# Side chains at the interface of a minibinder and a TIGR01244 family phosphatase

Target, a TIGR01244 family phosphatase from Pseudomonadota: MERMRRLTPNVSVASQISEEDVARLAALGFRTIVNNRPDGETPNQPPGAAIRAAAARHGLAYVDVPVVSGQLTEDDVAAAQMVLARADGPVLMFCNSGTRSTALWALAEAHHLDPDTILATARDAGYDLGGLRAALAYRWQNGDGAHSRH

Starting minibinder, 77 residues: SEEEMERELSPVPGLGVLFVEMLKFEIRNFRRENGLASDDESDETLTDGVPPEDLRRIAEQQFRDVLAIRDFFLNMD

The predicted pose of the binder on its target:
Amino acid sequence: MERMRRLTPNVSVASQISEEDVARLAALGFRTIVNNRPDGETPNQPPGAAIRAAAARHGLAYVDVPVVSGQLTEDDVAAAQMVLARADGPVLMFCNSGTRSTALWALAEAHHLDPDTILATARDAGYDLGGLRAALAYRWQNGDGAHSRH
Amino acid sequence: SEEEMERELSPVPGLGVLFVEMLKFEIRNFRRENGLASDDESDETLTDGVPPEDLRRIAEQQFRDVLAIRDFFLNMD
């Protein structure tokens, strides 16, 4: 929980959480946990199944969208978009450091948020996504946002 | 070159596809900005009328951008 950061009113990102953190997330009003970290990355990593069980005990939805280090796929982005569209309250996304979760959020939102807004939002939360600018711009220019300027 | 491109992008699956799609997108933008746009959206005619130096500049920029994306993904934790 020490490294939880708010991106938007409804989406926060965090480093690796524990089973115990799930109770705190529920008390804070979170409704959905998205696990972006594949099991087995480090020896002491809490199993995703243990966190899923804790989420169930506290009435939170739990979704696995594992992002392998060095790869983030179109299927991952589509899954994140669906989760964010269907969530009925605040969402917590986590991985090891929160960077993959923030990158996934950024790519999922790029169809309707411009790259400068996304990069500034991530930076305010402590994540430098500068390397993704071209990918964000590509999605923005092909998305609803390029046609829906405000 | 194609062989260099494959060597540099293979560490992150899918970057080659992304590079090609970004490249096509930017060539189409160039065509529109320079009065070369038409109803033709065929990949086969995408470079028709585009000066070779402009194609090279666009390709080099997109490759640099994709390498930055590669480096970001390889350094995620």

The site combines target loops around Gly70 and Ser97 with helical surfaces from Thr99 to Ala103 and from Gly131 to Asn142. The binder meets it with a loop carrying Val12 and Pro13, its second and third helices, and its C-terminal tail.

All structures and binding effects here are computed, and none is measured. Each candidate carries one substitution and is compared with the reference, the best design up to that point.

## The third helix and the tail

The first candidate has glutamine in place of Ala68, in the binder's third helix. The predicted outcome is an improvement in binding. Both side chains only graze the target's Gly131, but the neighbouring binder residue Ile69 gains a contact with the target's Ala134. The benefit may therefore be indirect, through a small shift in how the helix sits. Gln68 is carried forward.

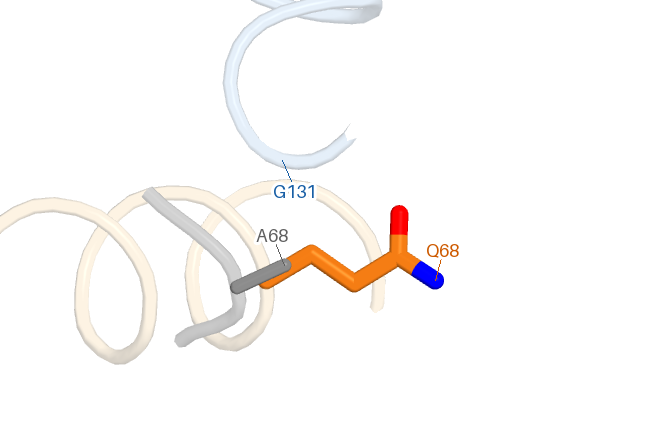
Glutamine (orange) in place of the binder's Ala68 (gray), with the target's Gly131 (blue). Dashes in these pictures mark polar contacts in a single prediction; the discussion ignores those that don't recur across predictions.

With valine in place of Asp77, the binder's terminal residue, the computed call is worse. The backbone hydrogen bond to the target's Arg100 survives, but the aspartate's hydrogen bond to the target's Asn96 gives way to simple packing. Valine has no polar group to offer, which probably suits this polar corner poorly.

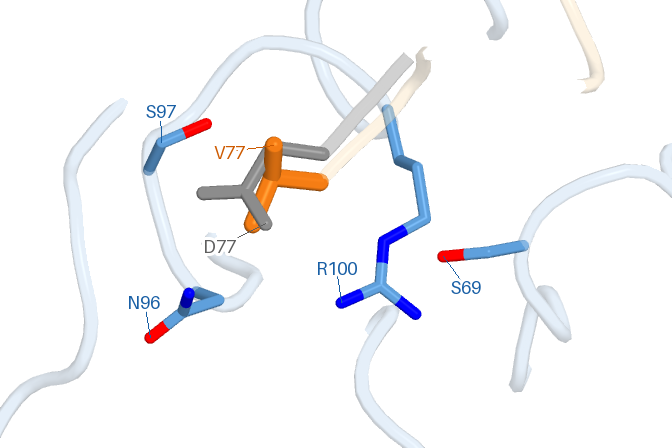
Valine in place of the binder's Asp77, with the target's Ser69, Asn96, Ser97 and Arg100.

## The loop facing the target's Gln71

The candidate with serine in place of the binder's Pro13 is predicted to lose affinity. Proline rests against the target's Gln71, whereas serine hardly reaches it. Serine also lacks the ring that restrains the backbone, so the loop may become looser.

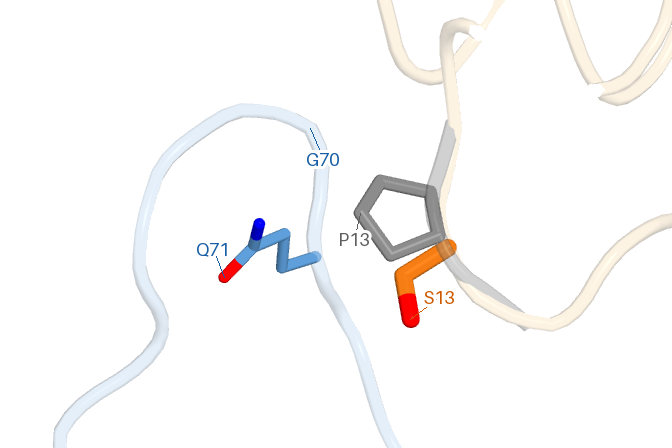
Serine in place of the binder's Pro13, with the target's Gly70 and Gln71.

If leucine goes in place of Pro13, modelled binding is far poorer. The prediction no longer settles on a reliable complex, so there are no new contacts to read. Since a small polar residue and a larger hydrophobic one both fall short, proline's particular shape and rigidity seem to be what counts beside the target's Gln71.

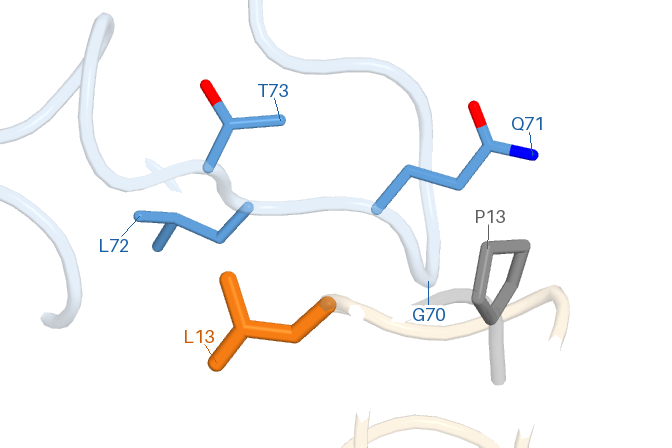
Leucine in place of the binder's Pro13, laid onto the reference pose, with the target's Gly70, Gln71, Leu72 and Thr73.

## The inner face of the third helix

The next candidate puts tyrosine in place of the binder's Phe72. The predicted result is a steep decline, with no dependable bound arrangement. Phenylalanine sits among the target's Ala103, Leu129, Gly131 and Leu132. Tyrosine adds only a hydroxyl, but this nonpolar pocket may have neither room nor a hydrogen-bonding partner for it.

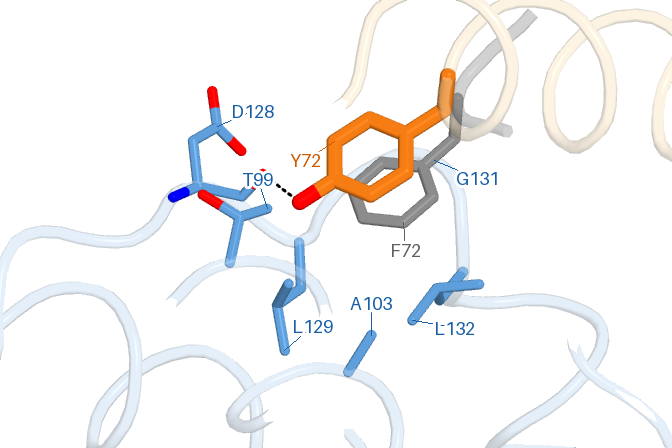
Tyrosine in place of the binder's Phe72, with the target's Thr99, Ala103, Asp128, Leu129, Gly131 and Leu132.

For arginine in place of the binder's Ile69, the computed call is far worse. Isoleucine lies against the target's Ala134 and Ala135, and the arginine candidate cannot be placed with confidence. Alanine methyl groups offer nothing to compensate a charge that is shielded from water.

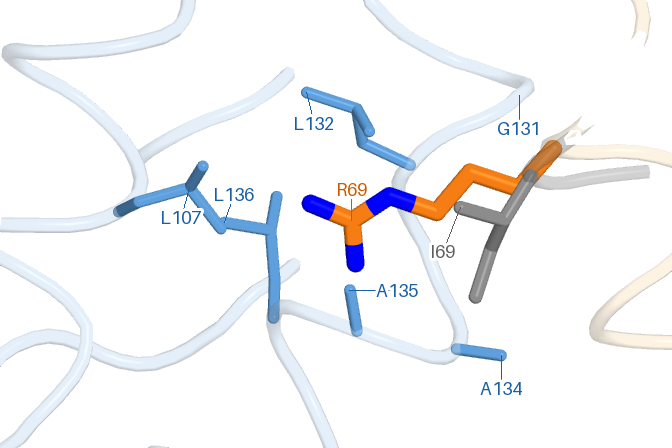
Arginine in place of the binder's Ile69, laid onto the reference pose, with the target's Leu107, Gly131, Leu132, Ala134, Ala135 and Leu136.

The candidate with lysine in place of Ile69 is expected to lose much of its affinity. Its position on the target is again uncertain. Lysine is slimmer than arginine, but it would still bring a charge to the alanine patch that isoleucine covers.

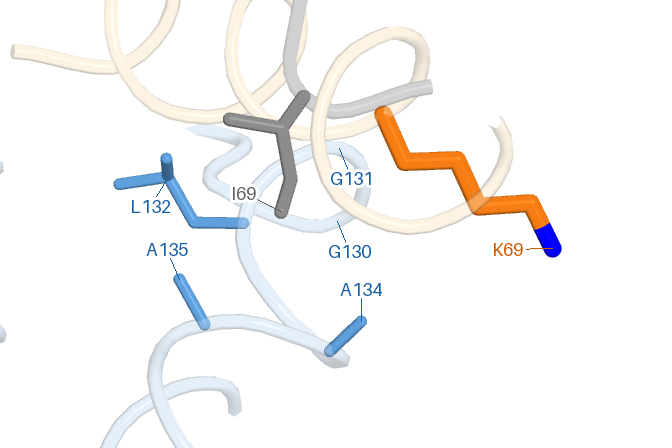
Lysine in place of the binder's Ile69, laid onto the reference pose, with the target's Gly130, Gly131, Leu132, Ala134 and Ala135.

If asparagine goes in place of Ile69, predicted binding is likewise far poorer, and no convincing complex emerges. Asparagine is short and neutral, so charge and length cannot be the whole explanation. All three substitutions replace a branched hydrocarbon with something polar, suggesting that the target's alanines need a hydrophobic partner.

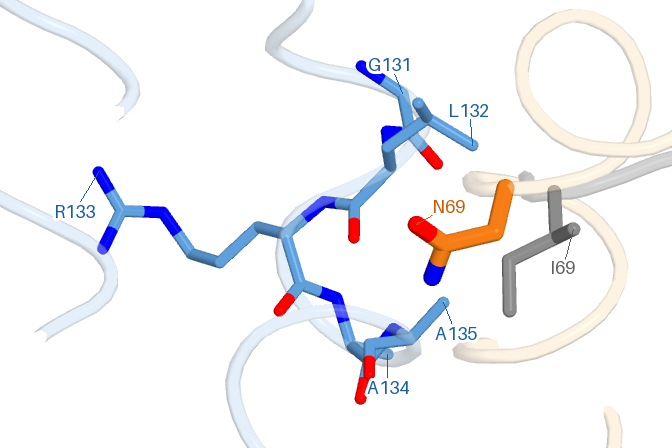
Asparagine in place of the binder's Ile69, laid onto the reference pose, with the target's Gly131, Leu132, Arg133, Ala134 and Ala135.

## The second helix and the target's Tyr138

In the second helix, a candidate has glutamate in place of the binder's Leu18. The modelled outcome is a large decline. Leucine leans on the target's Tyr138 in the reference, while the glutamate candidate finds no trustworthy docking position. A carboxylate is probably a poor replacement for hydrocarbon beside that aromatic ring.

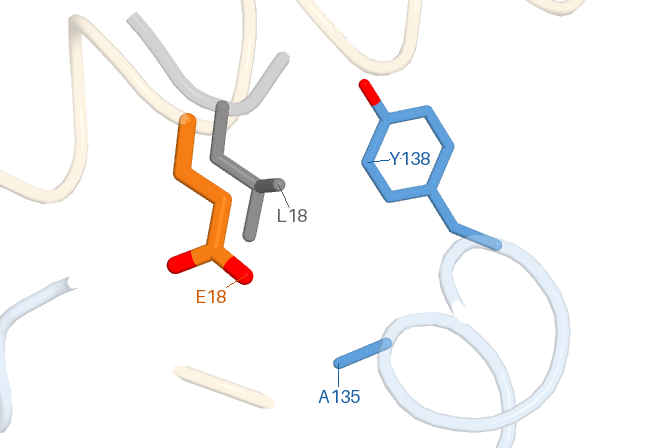
Glutamate in place of the binder's Leu18, with the target's Ala135 and Tyr138.

With lysine in place of the binder's Glu21, the predicted call is far better. Glutamate only brushes the target's Tyr138, but lysine lies against it. Its longer run of methylenes can cover the ring, and the reversed charge may also suit the surroundings. Lys21 joins Gln68 in the reference.

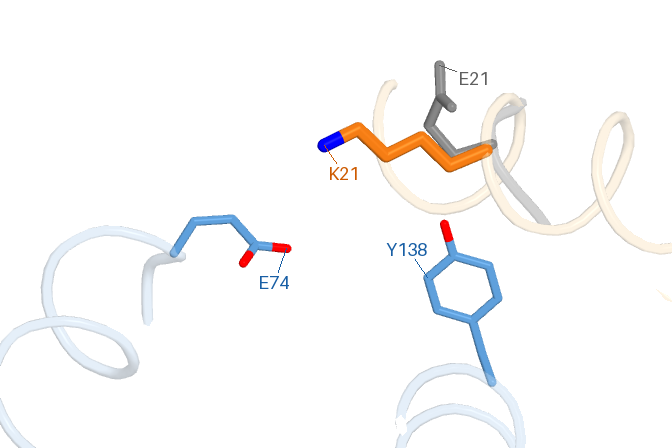
Lysine in place of the binder's Glu21, with the target's Glu74 and Tyr138.

The candidate with valine in place of the binder's Leu18 is predicted to lose affinity sharply. Valine keeps no consistent contact with the target, and the binder's Ile69 loses its hold on the target's Ala134. A new contact between the binder's Asp77 and the target's Ser97 does not compensate. Together with the glutamate result, this suggests that position 18 needs both hydrophobicity and enough reach to meet the target's Tyr138.

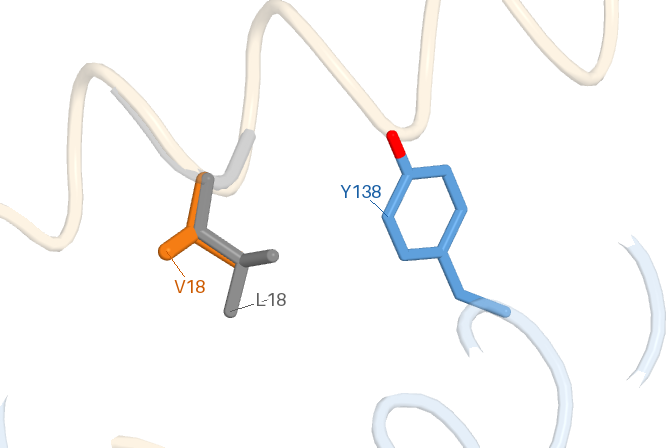
Valine in place of the binder's Leu18, with the target's Tyr138.

## The C-terminal end and the target's loops

If isoleucine goes in place of the binder's Phe73, at the end of the third helix, binding is predicted to be better. Phenylalanine contacts the target's Gly70, Leu72 and Leu132, with a backbone-to-backbone hydrogen bond to Gly70. Isoleucine gives up that bond and Leu132, and settles along the target's Gly70, Gln71 and Leu72. The binder's Met76 also trades the target's Thr99 for Leu72. The smaller side chain may let this end fit the target loop more closely. Ile73 is carried forward.

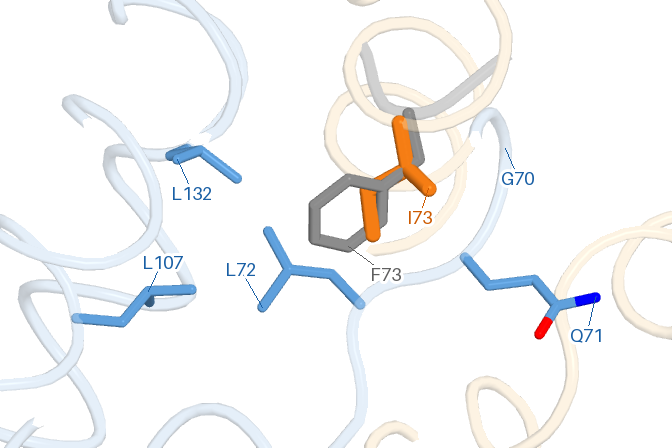
Isoleucine in place of the binder's Phe73, with the target's Gly70, Gln71, Leu72, Leu107 and Leu132.

Another candidate has glutamine in place of the binder's Asp77. The computed outcome is a decline. Both residues make the same backbone hydrogen bond to the target's Arg100, so the contacts do not explain the difference. Glutamine and valine each remove a negative charge near that arginine, which could account for both results.

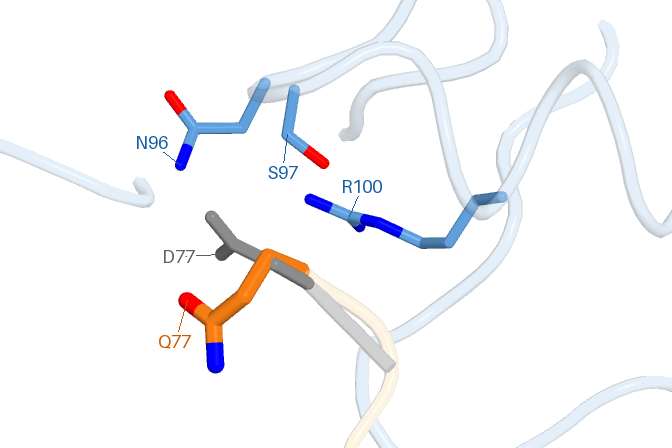
Glutamine in place of the binder's Asp77, with the target's Asn96, Ser97 and Arg100.

For arginine in place of the binder's Met76, the modelled call is far worse. Methionine nestles against the target's Leu72 and Arg100, whereas the arginine candidate has no well-defined binding mode. Bringing a positive charge next to a leucine and another arginine plausibly costs both hydrophobic packing and favourable electrostatics.

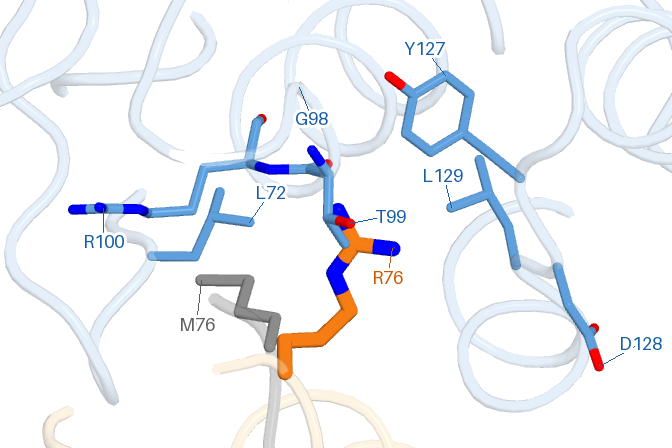
Arginine in place of the binder's Met76, laid onto the reference pose, with the target's Leu72, Gly98, Thr99, Arg100, Tyr127, Asp128 and Leu129.

## Around the target's Tyr138, Gly70 and Ala134

The candidate with tryptophan in place of Met22, in the binder's second helix, is expected to lose affinity heavily. Methionine contacts the target's Tyr138, and tryptophan extends to Ala134 and Ala135 as well. However, the binder's Leu18 parts from Tyr138 and its Ile69 from Ala134. The bulky ring appears to gain its contacts by displacing well-placed neighbours.

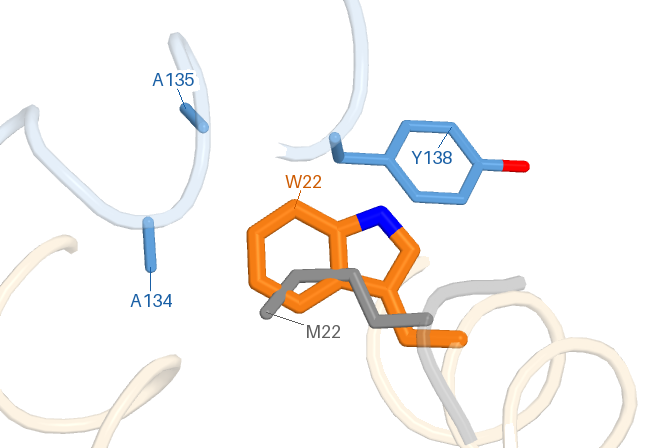
Tryptophan in place of the binder's Met22, with the target's Ala134, Ala135 and Tyr138.

If isoleucine goes in place of the binder's loop residue Val12, binding is predicted to be poorer. Each side chain only skims the target's Gly70. The extra carbon adds no packing, and the contacts leave the decline unexplained.

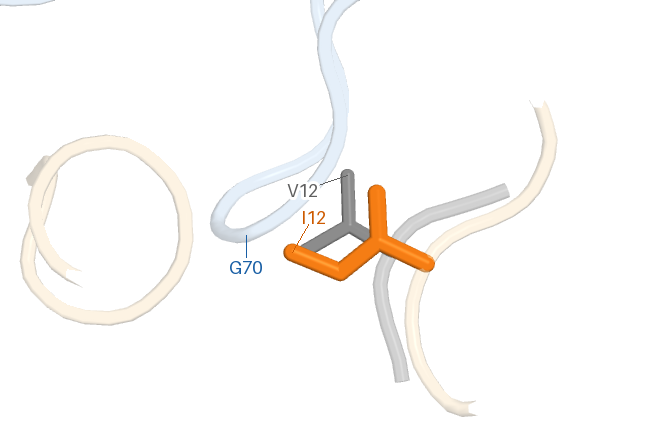
Isoleucine in place of the binder's Val12, with the target's Gly70.

A further candidate puts phenylalanine in place of Asp65, in the binder's third helix. Predicted binding is essentially unchanged. Either residue rests on the target's Ala134, and the binder's Lys21 regains a Tyr138 contact that the current reference lacks, without net benefit. Tolerance of such different side chains suggests an exposed edge position. Asp65 stays.

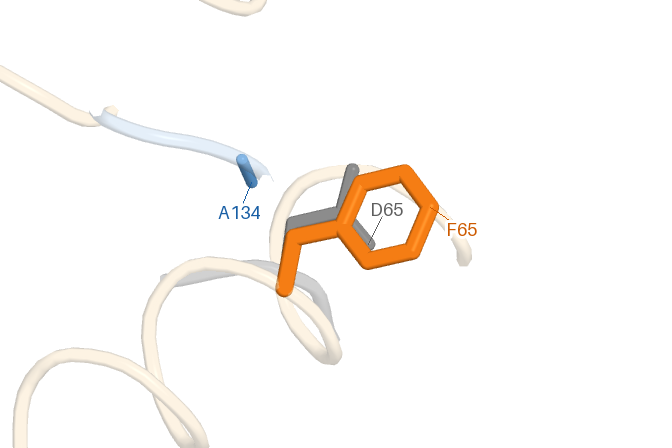
Phenylalanine in place of the binder's Asp65, with the target's Ala134.

## The complete interface

The best design overall has glutamine in place of Ala68, lysine in place of Glu21 and isoleucine in place of Phe73: SEEEMERELSPVPGLGVLFVKMLKFEIRNFRRENGLASDDESDETLTDGVPPEDLRRIAEQQFRDVLQIRDFILNMD

It is predicted to bind far better than the starting design, with a confidently modelled interface. In this complex the binder's Lys21 forms a salt bridge with the target's Glu74, a second possible reason for the benefit of reversing that charge.

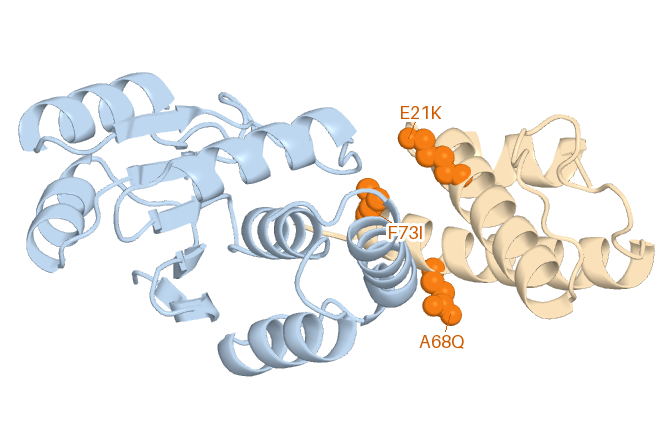
The whole final complex, with the target in pale blue, the binder in pale orange and the side chains that differ from the start as orange spheres.

## What the target wants from a binder

The predictions favour a closely fitted hydrophobic centre. The binder's Phe72 fills the pocket at the target's Ala103, Leu129, Gly131 and Leu132, and its Ile69 covers the target's Ala134 and Ala135. The target's Tyr138 is met by the binder's Leu18, Met22 and Phe25, although Phe25 is never varied. Along the target's Gly70 to Leu72 loop, the favoured binder residues are a rigid Pro13, a branched Ile73 and a flexible, nonpolar Met76.

Around that centre, the predictions favour lysine at binder position 21, near the target's Glu74, and aspartate at 77, near the target's Arg100. Glutamine is preferred to alanine at 68 and valine to isoleucine at 12, for less clear reasons, while 65 accepts either aspartate or phenylalanine.

They disfavour polar or charged side chains at binder positions 18 and 69, a positive charge at 76, an added hydroxyl at 72, and the loss of proline at 13. Size matters as well as hydrophobicity: valine appears too short at 18, and tryptophan too bulky at 22.